A binder for this site had to cover a patch of hydrophobic helix side chains while also accommodating the acids and amides around it. Burying carbon is usually favorable, but burying a charged or polar group without a partner is costly. The target was an ankyrin repeat domain-containing protein from the Terrabacteria group, and the binder was a nanobody (VHH) of 113 residues. Every structure and binding outcome here came from computation, not experiment.

Target sequence: MNNKKRYPVLHTEEEIIQRLCFLIINKNTAEFEYRLNQGIDPNIKVEGTPILMIASQFSLIDIEDKRAFEIVQLLLRYGANPLETDLTGKNAIDLLLTESEKEEKQLQSLFPSFIPYQKREILSHVI

Starting nanobody: QVQLQESGGGLVQAGGSLRLSCAASGNPFSRYFMGWYRQAPGKEREFVAAIFRKGQTEYADSVKGRFTISRDNAKNTVYLQMNSLKPEDTAVYYCASLAKFYWGQGTQVTVSS

Predicted complex (target, then binder):
């Protein structure tokens, strides 16, 4: 019996978007990397939001699961531009930056495993 | 101004049902990628269900077969039908515009044994 892993063929941009969002939610890094290797554009937008920003948001929700941030790292490695903006003019760096300690405490109370090391790492490179 | 408003939470006995609603005011409602998350006290917020623009759905394994996400585009409303409720489903349920990063205030669901 052949036990090779198989992934569905995706034919439209909408199918690609739906699948990538699903993989982000489920933190399926193996299939996500496979899709990037097949040439899916790492700068694809979902309703004007760069997929890097969507992955970044989910990495904050699931901050203790390293696979969530690994998807962010995969996107960056394959050429995602962290300066691409959503329709409000914000980018992935802006999403991960907060100037309010109240917001960090609020995030930690809602997500007890929240650790803002991604924020601090990014800030160390912006100056 | 512009917000997502959850309703329909409450106290229900195990085995019962609830239907949550999430209505948007203004223009932040994303029809493309809407979802529900929940958070029990002392736990991380967890994914429950998502609905995509053309009606495709995804569910957390813990709720598959019991919960159904749906949408009414004319009302800018997303629903979560929760059947066969268990005490483990007790949480605050949040509606979210996942592509636009809007979150509701949450609605409490409490399932008693």
């Amino acid at each position: 019996m052949n036990n090779k892993k198989r992934y569905p063929v995706l034919h439209t941009e909408e199918e690609i978007i739906q699948r990538l969002c699903f993989l982000i939610i489920n933190k399926n890094t193996a299939e996500f990397e496979y899709r990037l290797n097949q040439g899916i554009d790492p700068n694809i937008k979902v309703e004007g939001t760069p997929i890097l920003m969507i992955a970044s948001q989910f990495s904050l929700i699931d901050i203790e699961d390293k696979r969530a941030f690994e998807i962010v790292q995969l996107l960056l490695r394959y050429g995602a531009n962290p300066l691409e903006t959503d329709l409000t003019g914000k980018n992935a760096i802006d999403l991960l930056l907060t100037e309010s300690e109240k917001e960090e405490k609020q995030l930690q109370s809602l997500f007890p495993s929240f650790i803002p090391y991604q924020k601090r790492e990014i800030l160390s490179h912006v100056i | 101004q512009v917000q997502l408003q959850e309703s329909g939470g409450g106290l229900v006995q195990a085995g019962g049902s609830l239907r949550l609603s999430c209505a948007a005011s203004g223009n932040p409602f994303s029809r493309y990628f809407m979802g529900w998350y929940r958070q029990a006290p002392g736990k991380e917020r967890e994914f429950v269900a998502a609905i995509f623009r053309k009606g495709q759905t995804e569910y957390a394994d813990s709720v598959k077969g019991r919960f159904t996400i749906s949408r009414d585009n004319a009302k800018n409303t997303v629903y979560l039908q929760m059947n066969s409720l268990k005490p483990e489903d007790t949480a605050v349920y949040y509606c979210a515009s996942l592509a636009k990063f809007y979150w509701g205030q949450g609605t409490q669901v409490t399932v008693s044994s």

Residues are numbered sequentially along each chain, without an antibody numbering scheme. In the starting model, the binder's CDR1 met target I17, C21, I25, V46, E47 and F58, CDR2 lay against target E14, Q18 and F22, and CDR3 reached target V46, T49, I54 and Q57. Binder framework residues Y37, F47 and W103 rested on target F58, I25 and I61, respectively. All mutations were in the binder. A script chose them, and each variant was built on and compared with the incumbent, the best design so far, initially the starting nanobody.

F33→L/F101→Q gave a large predicted loss. In CDR1, F33 had covered target C21, I25 and F58, while F101 in CDR3 had lain against target T49, M53, I54, Q57 and L95. The variant could not be placed reliably on the target. Shrinking one hydrophobic side chain and making the other polar plausibly removed too much packing.

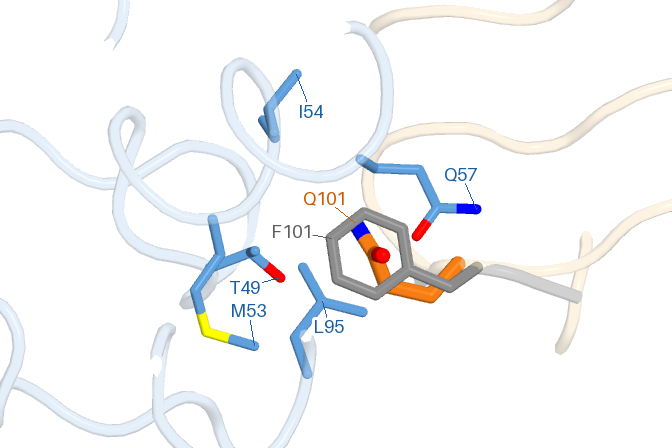
F101→Q beside target T49, M53, I54, Q57 and L95, with the old side chain gray, the new one orange and target residues blue, as in all close-ups. In every panel, a dashed line is a polar contact in that particular model; the text counts only contacts that most of the models share.

K54→R/F101→V was expected to be a much weaker binder, and its binding mode was uncertain. K54 in CDR2 had formed a salt bridge with target E14. Arginine preserved that charge, whereas valine had far less reach than the ring at 101. That made valine the likelier cause, though the pair was not separated.

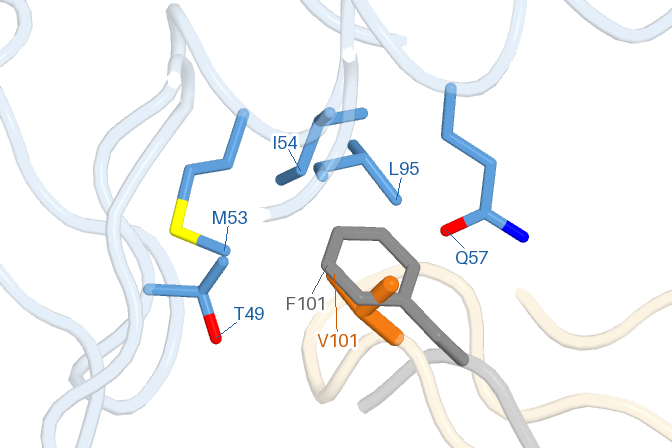
F101→V with target T49, M53, I54, Q57 and L95.

For Y32→F/Q56→H/F101→I, predicted affinity was far lower. Y32 in CDR1 had touched target I17, V46 and E47, and Q56 in CDR2 had hydrogen-bonded to target Q18. The mutations removed a hydroxyl, changed that hydrogen-bonding group and replaced the ring at 101 with a branched chain. No dependable complex emerged to show which mattered.

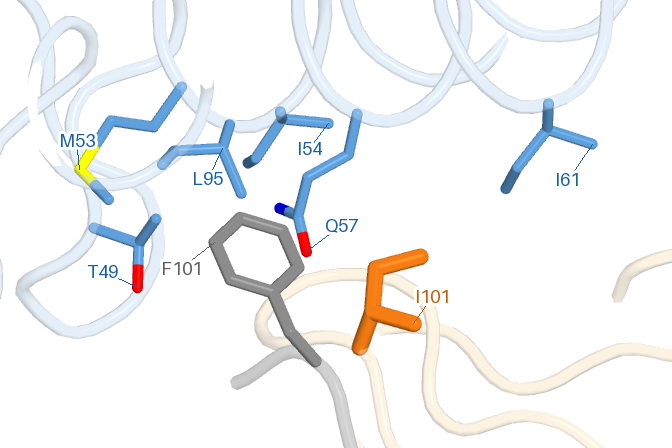
F101→I among target T49, M53, I54, Q57, I61 and L95.

R53→E/A99→Y/F101→L was predicted to be severely damaging. R53 in CDR2 had paired with target E14, so glutamate there could have turned attraction into repulsion. Tyrosine added considerable bulk in CDR3, where A99 had sat against target V46 with its backbone bonded to target T49. With no trustworthy pose, the effect of leucine at 101 could not be read.

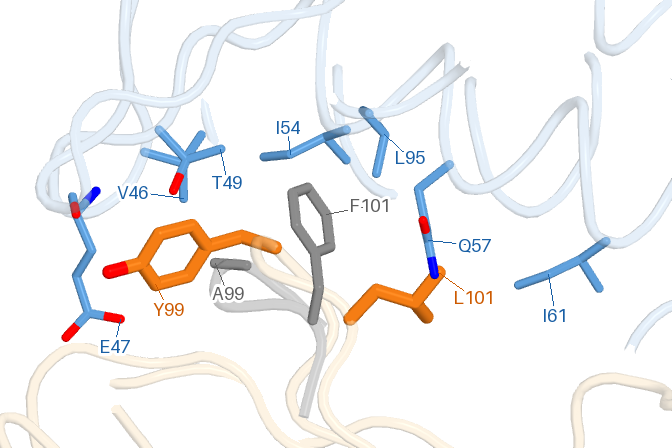
F101→L and A99→Y laid onto the earlier design's pose, near target V46, E47, T49, I54 and Q57.

Y32→K/K54→R/E58→R scored far below the incumbent in the predictions and found no well-defined position. The CDR2 residue E58 had leaned on target F22, and Y32 had covered target I17 and V46. Both became long cations. Despite the nearby target acids E14 and E47, added positive charge apparently could not replace that packing.

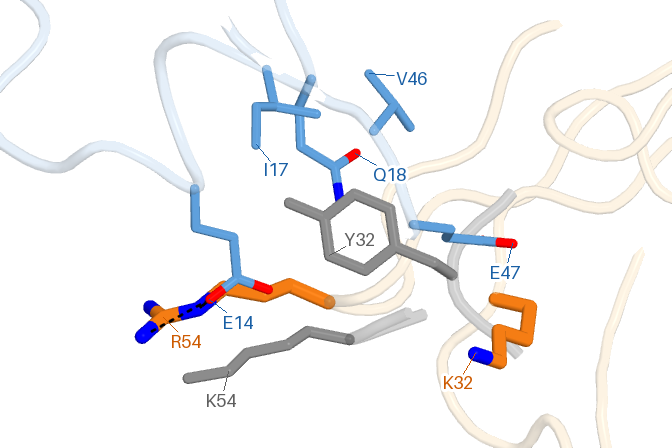
Y32→K and K54→R with target E14, I17, Q18, V46 and E47.

A large predicted loss also followed Y32→F/A99→G, with no reliable complex. The changes were chemically small: a hydroxyl gone near target E47 and a methyl gone from beside target V46. Glycine may also have loosened the CDR3 backbone that bonded to target T49. The starting design remained the incumbent.

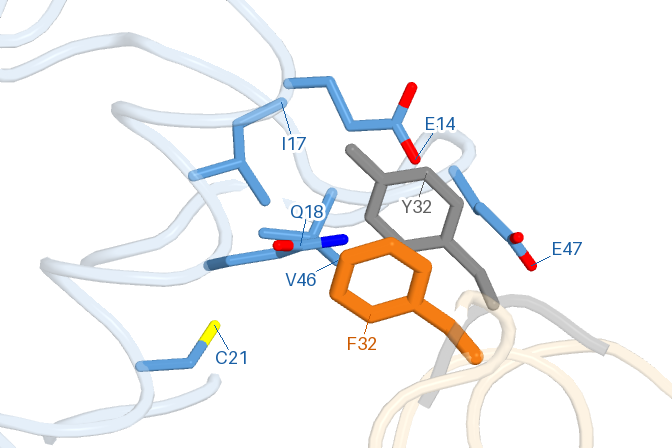
Y32→F near target E14, I17, V46 and E47.

F29→S/K54→N/A99→L was expected to be a stronger binder and became the incumbent. L99 extended alanine's contact with target V46 to target E47 and I54, and its backbone bonded to target Q57 instead of T49. N54 exchanged the lysine's salt bridge for hydrogen bonds to target E14 and Q18. In CDR1, S29 grazed target E47, where phenylalanine had made no lasting contact.

The surroundings shifted too. Binder R53 now paired with target E47, K100 with target D86, and F33 reached target F22. Binder S30 lost its bond to target E47, Y32 left target I17, and F101 left target T49. Better filling by leucine was a plausible contributor, but the gain belonged to the whole set.

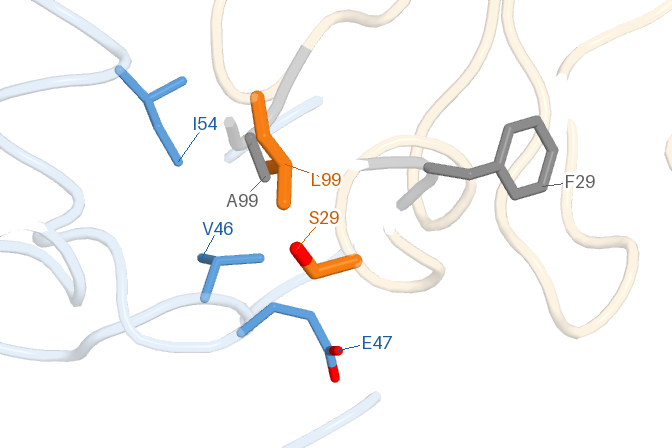
A99→L and F29→S with target V46, E47 and I54.

S29→R/F33→M/F52→G was predicted to be tolerated, with no clear change, and was not kept. Glycine gave up most of the contact that the CDR2 ring F52 had made with target Q18, C21 and F22. M33, however, retained target C21, F22 and I25 and added Q18, while binder A50 met target F22 and binder F47 met target N26. This repacking may have offset the missing ring and other lost contacts. R29 only brushed target E47 and L87.

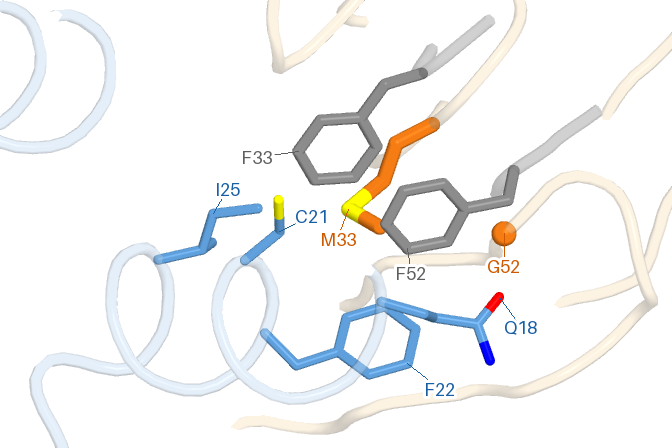
F33→M and F52→G against target Q18, C21, F22 and I25.

P28→E/Q56→V brought a predicted gain and was carried forward. In the incumbent, Q56 had merely rested against target Q18, without its original hydrogen bond. Valine kept that contact and added target F22, a suitable partner for a compact nonpolar group. Position 28 in CDR1 made no stable target contact before or after, so valine offered the more visible explanation, although removing a proline could have affected the loop.

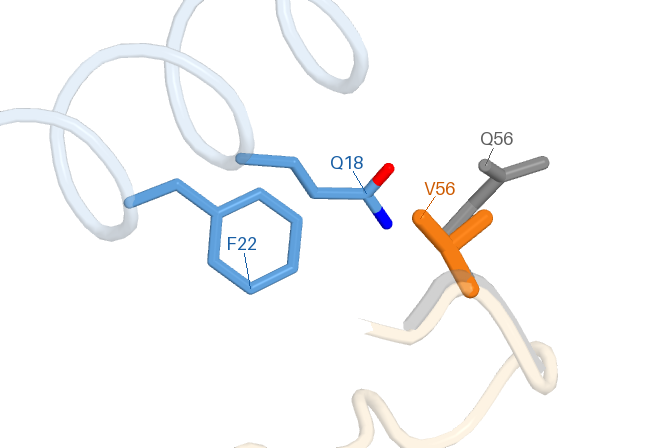
Q56→V beside target Q18 and F22.

With R53→K/L99→K/K100→R, predicted affinity fell sharply and the placement became uncertain. Positions 53 and 100 kept the charges that had paired with target E47 and D86, though with altered geometry. Lysine at 99 put a charge where leucine had nestled against target V46 and I54, and the cost of burying it was a reasonable suspect.

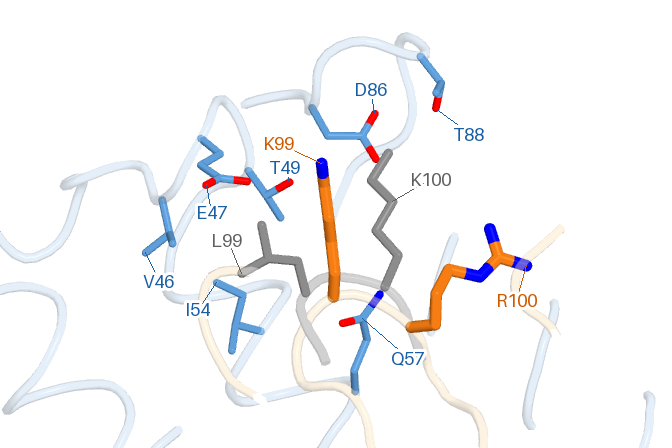
L99→K and K100→R near target V46, E47, I54 and D86.

S30→D/E58→D/F101→L scored above the incumbent in the predictions and replaced it. By this stage F101 had been lying on target Q57, F58 and I61. Leucine kept those contacts and added a backbone hydrogen bond to target Q57, perhaps because the smaller side chain let the loop settle. D58 preserved glutamate's packing on target F22 and hydrogen bond to target N26, and position 30 in CDR1 had no steady contact either way. F101→L had earlier been part of a large predicted loss, with different companions and a different CDR3 fit, so that result had not ruled it out.

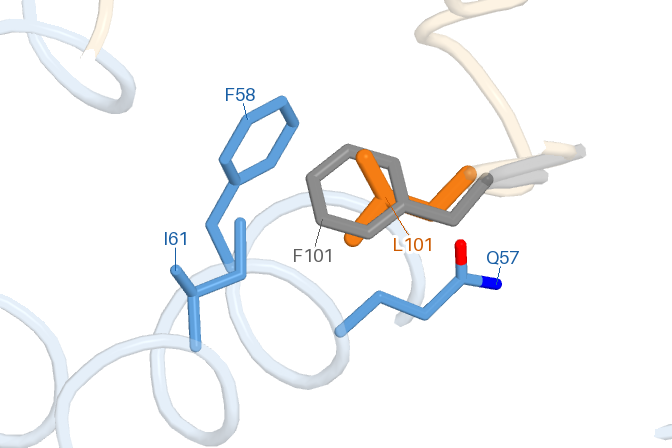
F101→L against target Q57, F58 and I61.

E28→R/K100→R/L101→G left predicted affinity about level, and the incumbent stayed. Glycine surrendered the packing on target F58 and I61 and only skimmed Q57. In possible compensation, R100 both salt-bridged to and packed against target D86, and the backbone of binder L98 bonded to target Q57. Position 28 remained out of steady contact despite its charge reversal.

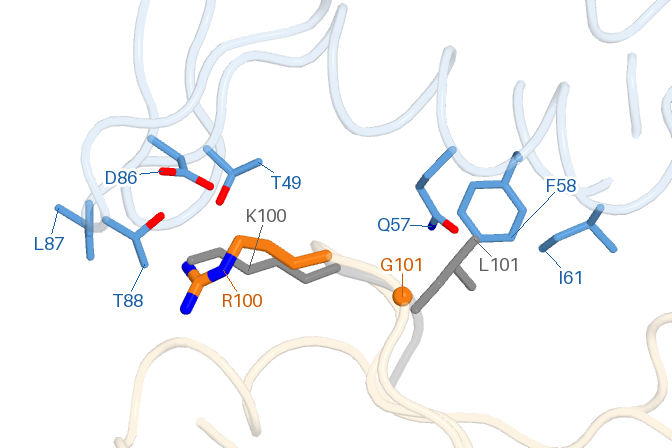
K100→R and L101→G with target Q57, F58, I61 and D86.

F52→N/R53→I/L99→I was expected to bind much more weakly. N52 hydrogen-bonded to target Q18 but no longer covered C21 or F22, and binder N54 lost its own bond to that glutamine. I53 could not maintain the salt bridge to target E47. I99 still lay on target V46 and I54, trading E47 for T49, so the CDR2 changes looked like the larger problem. Binder framework E44 also came near the like-charged target E64.

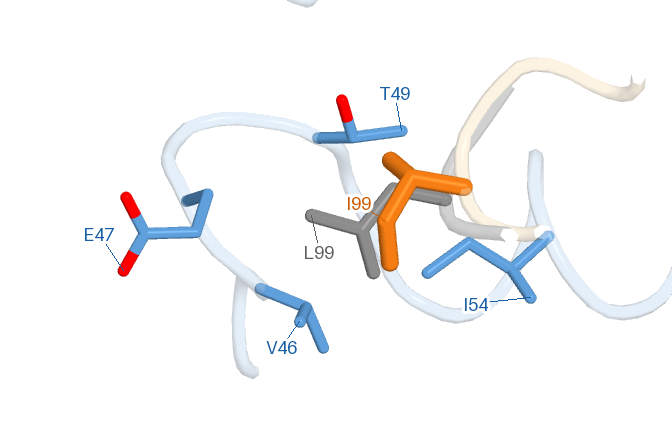
L99→I with target V46, E47, T49 and I54.

S29→A/N54→D/L98→M made essentially no predicted difference and was not adopted. In CDR3, methionine extended leucine's contact with target F58 to target I25, and binder Y32 gained a hydrogen bond to target E14. D54 kept the bond to target Q18 but placed a negative charge near target E14, while A29 had less contact with target E47 than serine. These effects may have canceled.

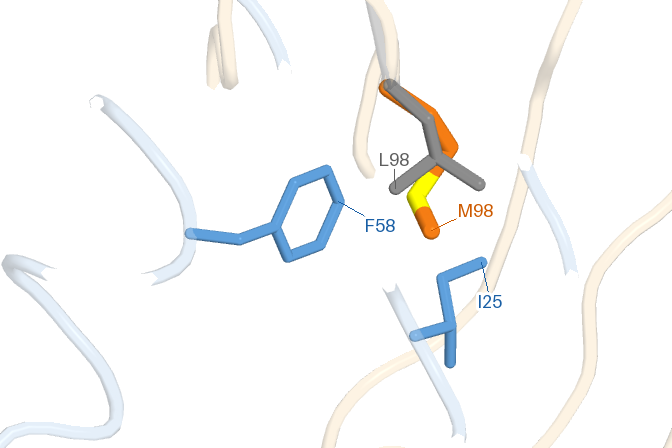
L98→M beside target I25 and F58.

L99→F/L101→K was predicted to be highly damaging. F99 stayed on target V46 and I54 and exchanged E47 for C21. K101 left target F58, retained Q57 and I61, and formed a salt bridge with target E99, while binder S29 slipped off target E47. The contacts did not explain a loss this large, although the ring's bulk or a partly buried lysine could have contributed.

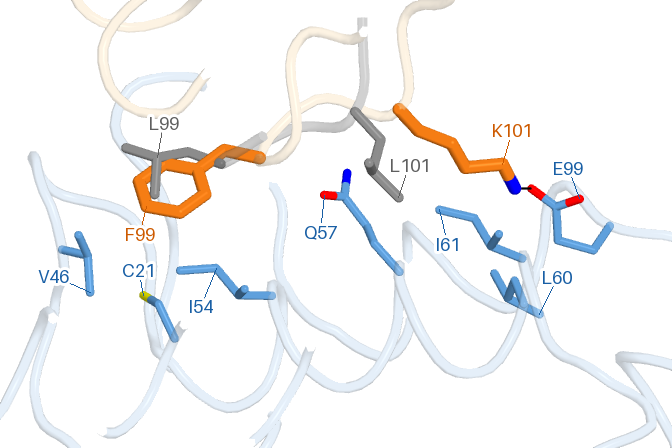
L99→F and L101→K with target C21, V46, I54, Q57, I61 and E99.

S29→F/L101→G scored well below the incumbent, a large predicted loss. F29 lost serine's contact with target E47. G101 kept the backbone bond to target Q57 but none of leucine's packing, and binder E44 approached target E64. The salt bridge from binder K100 to target D86 also disappeared. Glycine at 101 had been tolerated alongside R100, which kept that bridge, suggesting that it needed support from elsewhere.

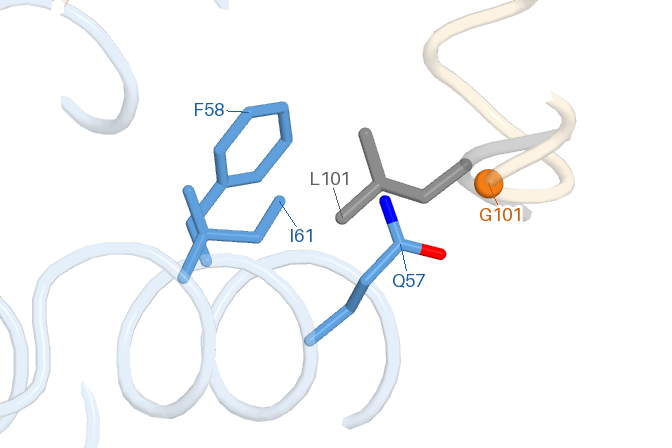
L101→G near target Q57, F58 and I61.

Predicted affinity was far lower for Y32→I/F52→T/L101→T, which had no credible bound arrangement. Y32 had covered target V46 and E47, F52 target Q18, C21 and F22, and L101 target Q57, F58 and I61. Shorter, β-branched side chains in all three CDRs probably removed too much surface at once.

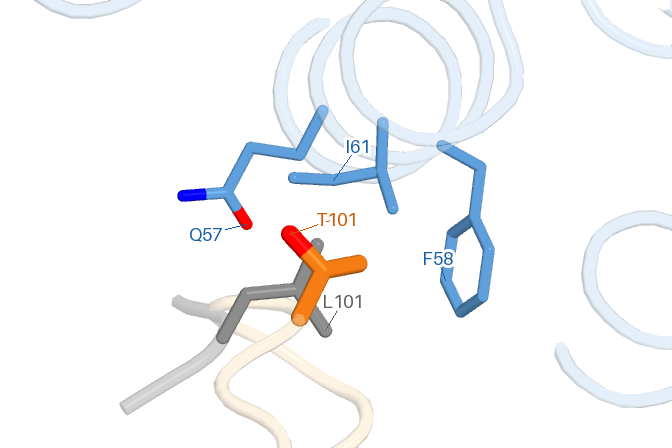
L101→T with target Q57, F58 and I61.

L98→I/L101→Y produced a large predicted loss. I98 still touched target F58. Y101 stayed on target Q57 and F58 and hydrogen-bonded to the backbone of target I54, but gave up target I61 and the backbone bond to Q57. Binder L99 lost target E47, K100 lost its bridge to target D86, and E44 neared target E64. The larger ring or the new branching may have displaced CDR3.

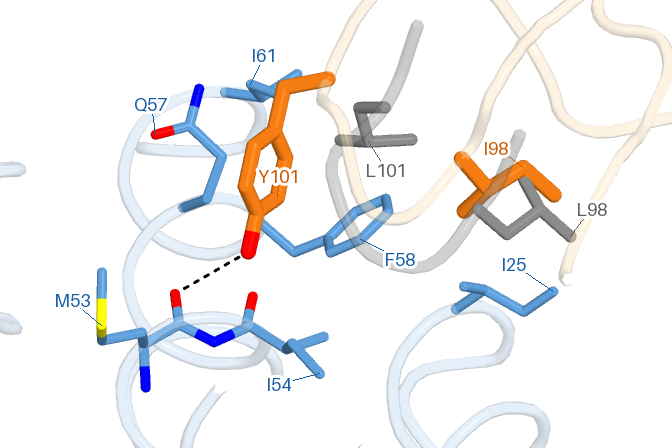
L101→Y and L98→I among target I25, I54, Q57, F58 and I61.

F33→Y/L99→Y/L101→W was expected to be a far weaker binder, and no convincing complex was obtained. It added a hydroxyl where F33 had faced target C21, F22 and I25, and put large rings in place of the leucines on target V46, I54, F58 and I61. Crowding and poorly satisfied polar groups were both plausible causes.

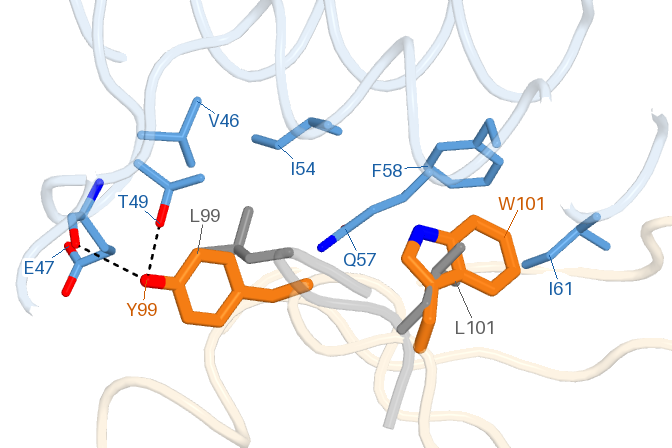
L99→Y and L101→W with target V46, I54, Q57, F58 and I61.

The best design overall was the incumbent established by S30→D/E58→D/F101→L, which also carried F29→S/K54→N/A99→L and P28→E/Q56→V. Its predicted affinity was far higher than that of the starting nanobody, and its interface was modelled with confidence.

Final nanobody: QVQLQESGGGLVQAGGSLRLSCAASGNESDRYFMGWYRQAPGKEREFVAAIFRNGVTDYADSVKGRFTISRDNAKNTVYLQMNSLKPEDTAVYYCASLLKLYWGQGTQVTVSS

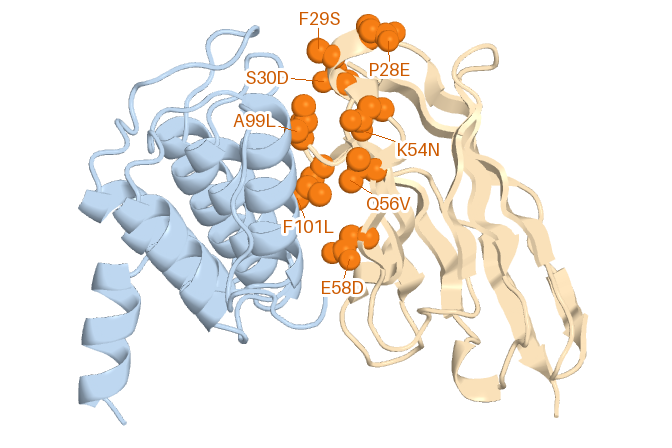
The whole final complex, with the target pale blue, the binder pale orange and side chains that differ from the start as orange spheres.

No mutation was tested alone, so the preferences that emerged were inferences from combinations. The predictions favored medium-sized aliphatic side chains in CDR3: binder L99 against target V46 and I54, L101 against target F58 and I61 with its backbone bonded to Q57, and leucine or methionine at 98. Binder F33, F52 and V56 covered the target helix bearing Q18, C21, F22 and I25, supported by Y32 on target V46 and by framework Y37, F47 and W103. Around this core, the predictions favored binder R53 opposite target E47, lysine or arginine at 100 opposite target D86, and short hydrogen-bonding side chains at 54 and 58 for target Q18 and N26. Binder positions 28 and 30 made no steady contact in the final model.

The predictions argued against rings or charge at binder position 99, and against tyrosine, tryptophan or polar side chains at 101. Every variant that replaced Y32 or R53 was also a large predicted loss. Removing the side chain at 52 or 101 was tolerated only when neighboring residues gained contacts and the salt bridges held, and a new polar bond did not by itself signal a predicted gain.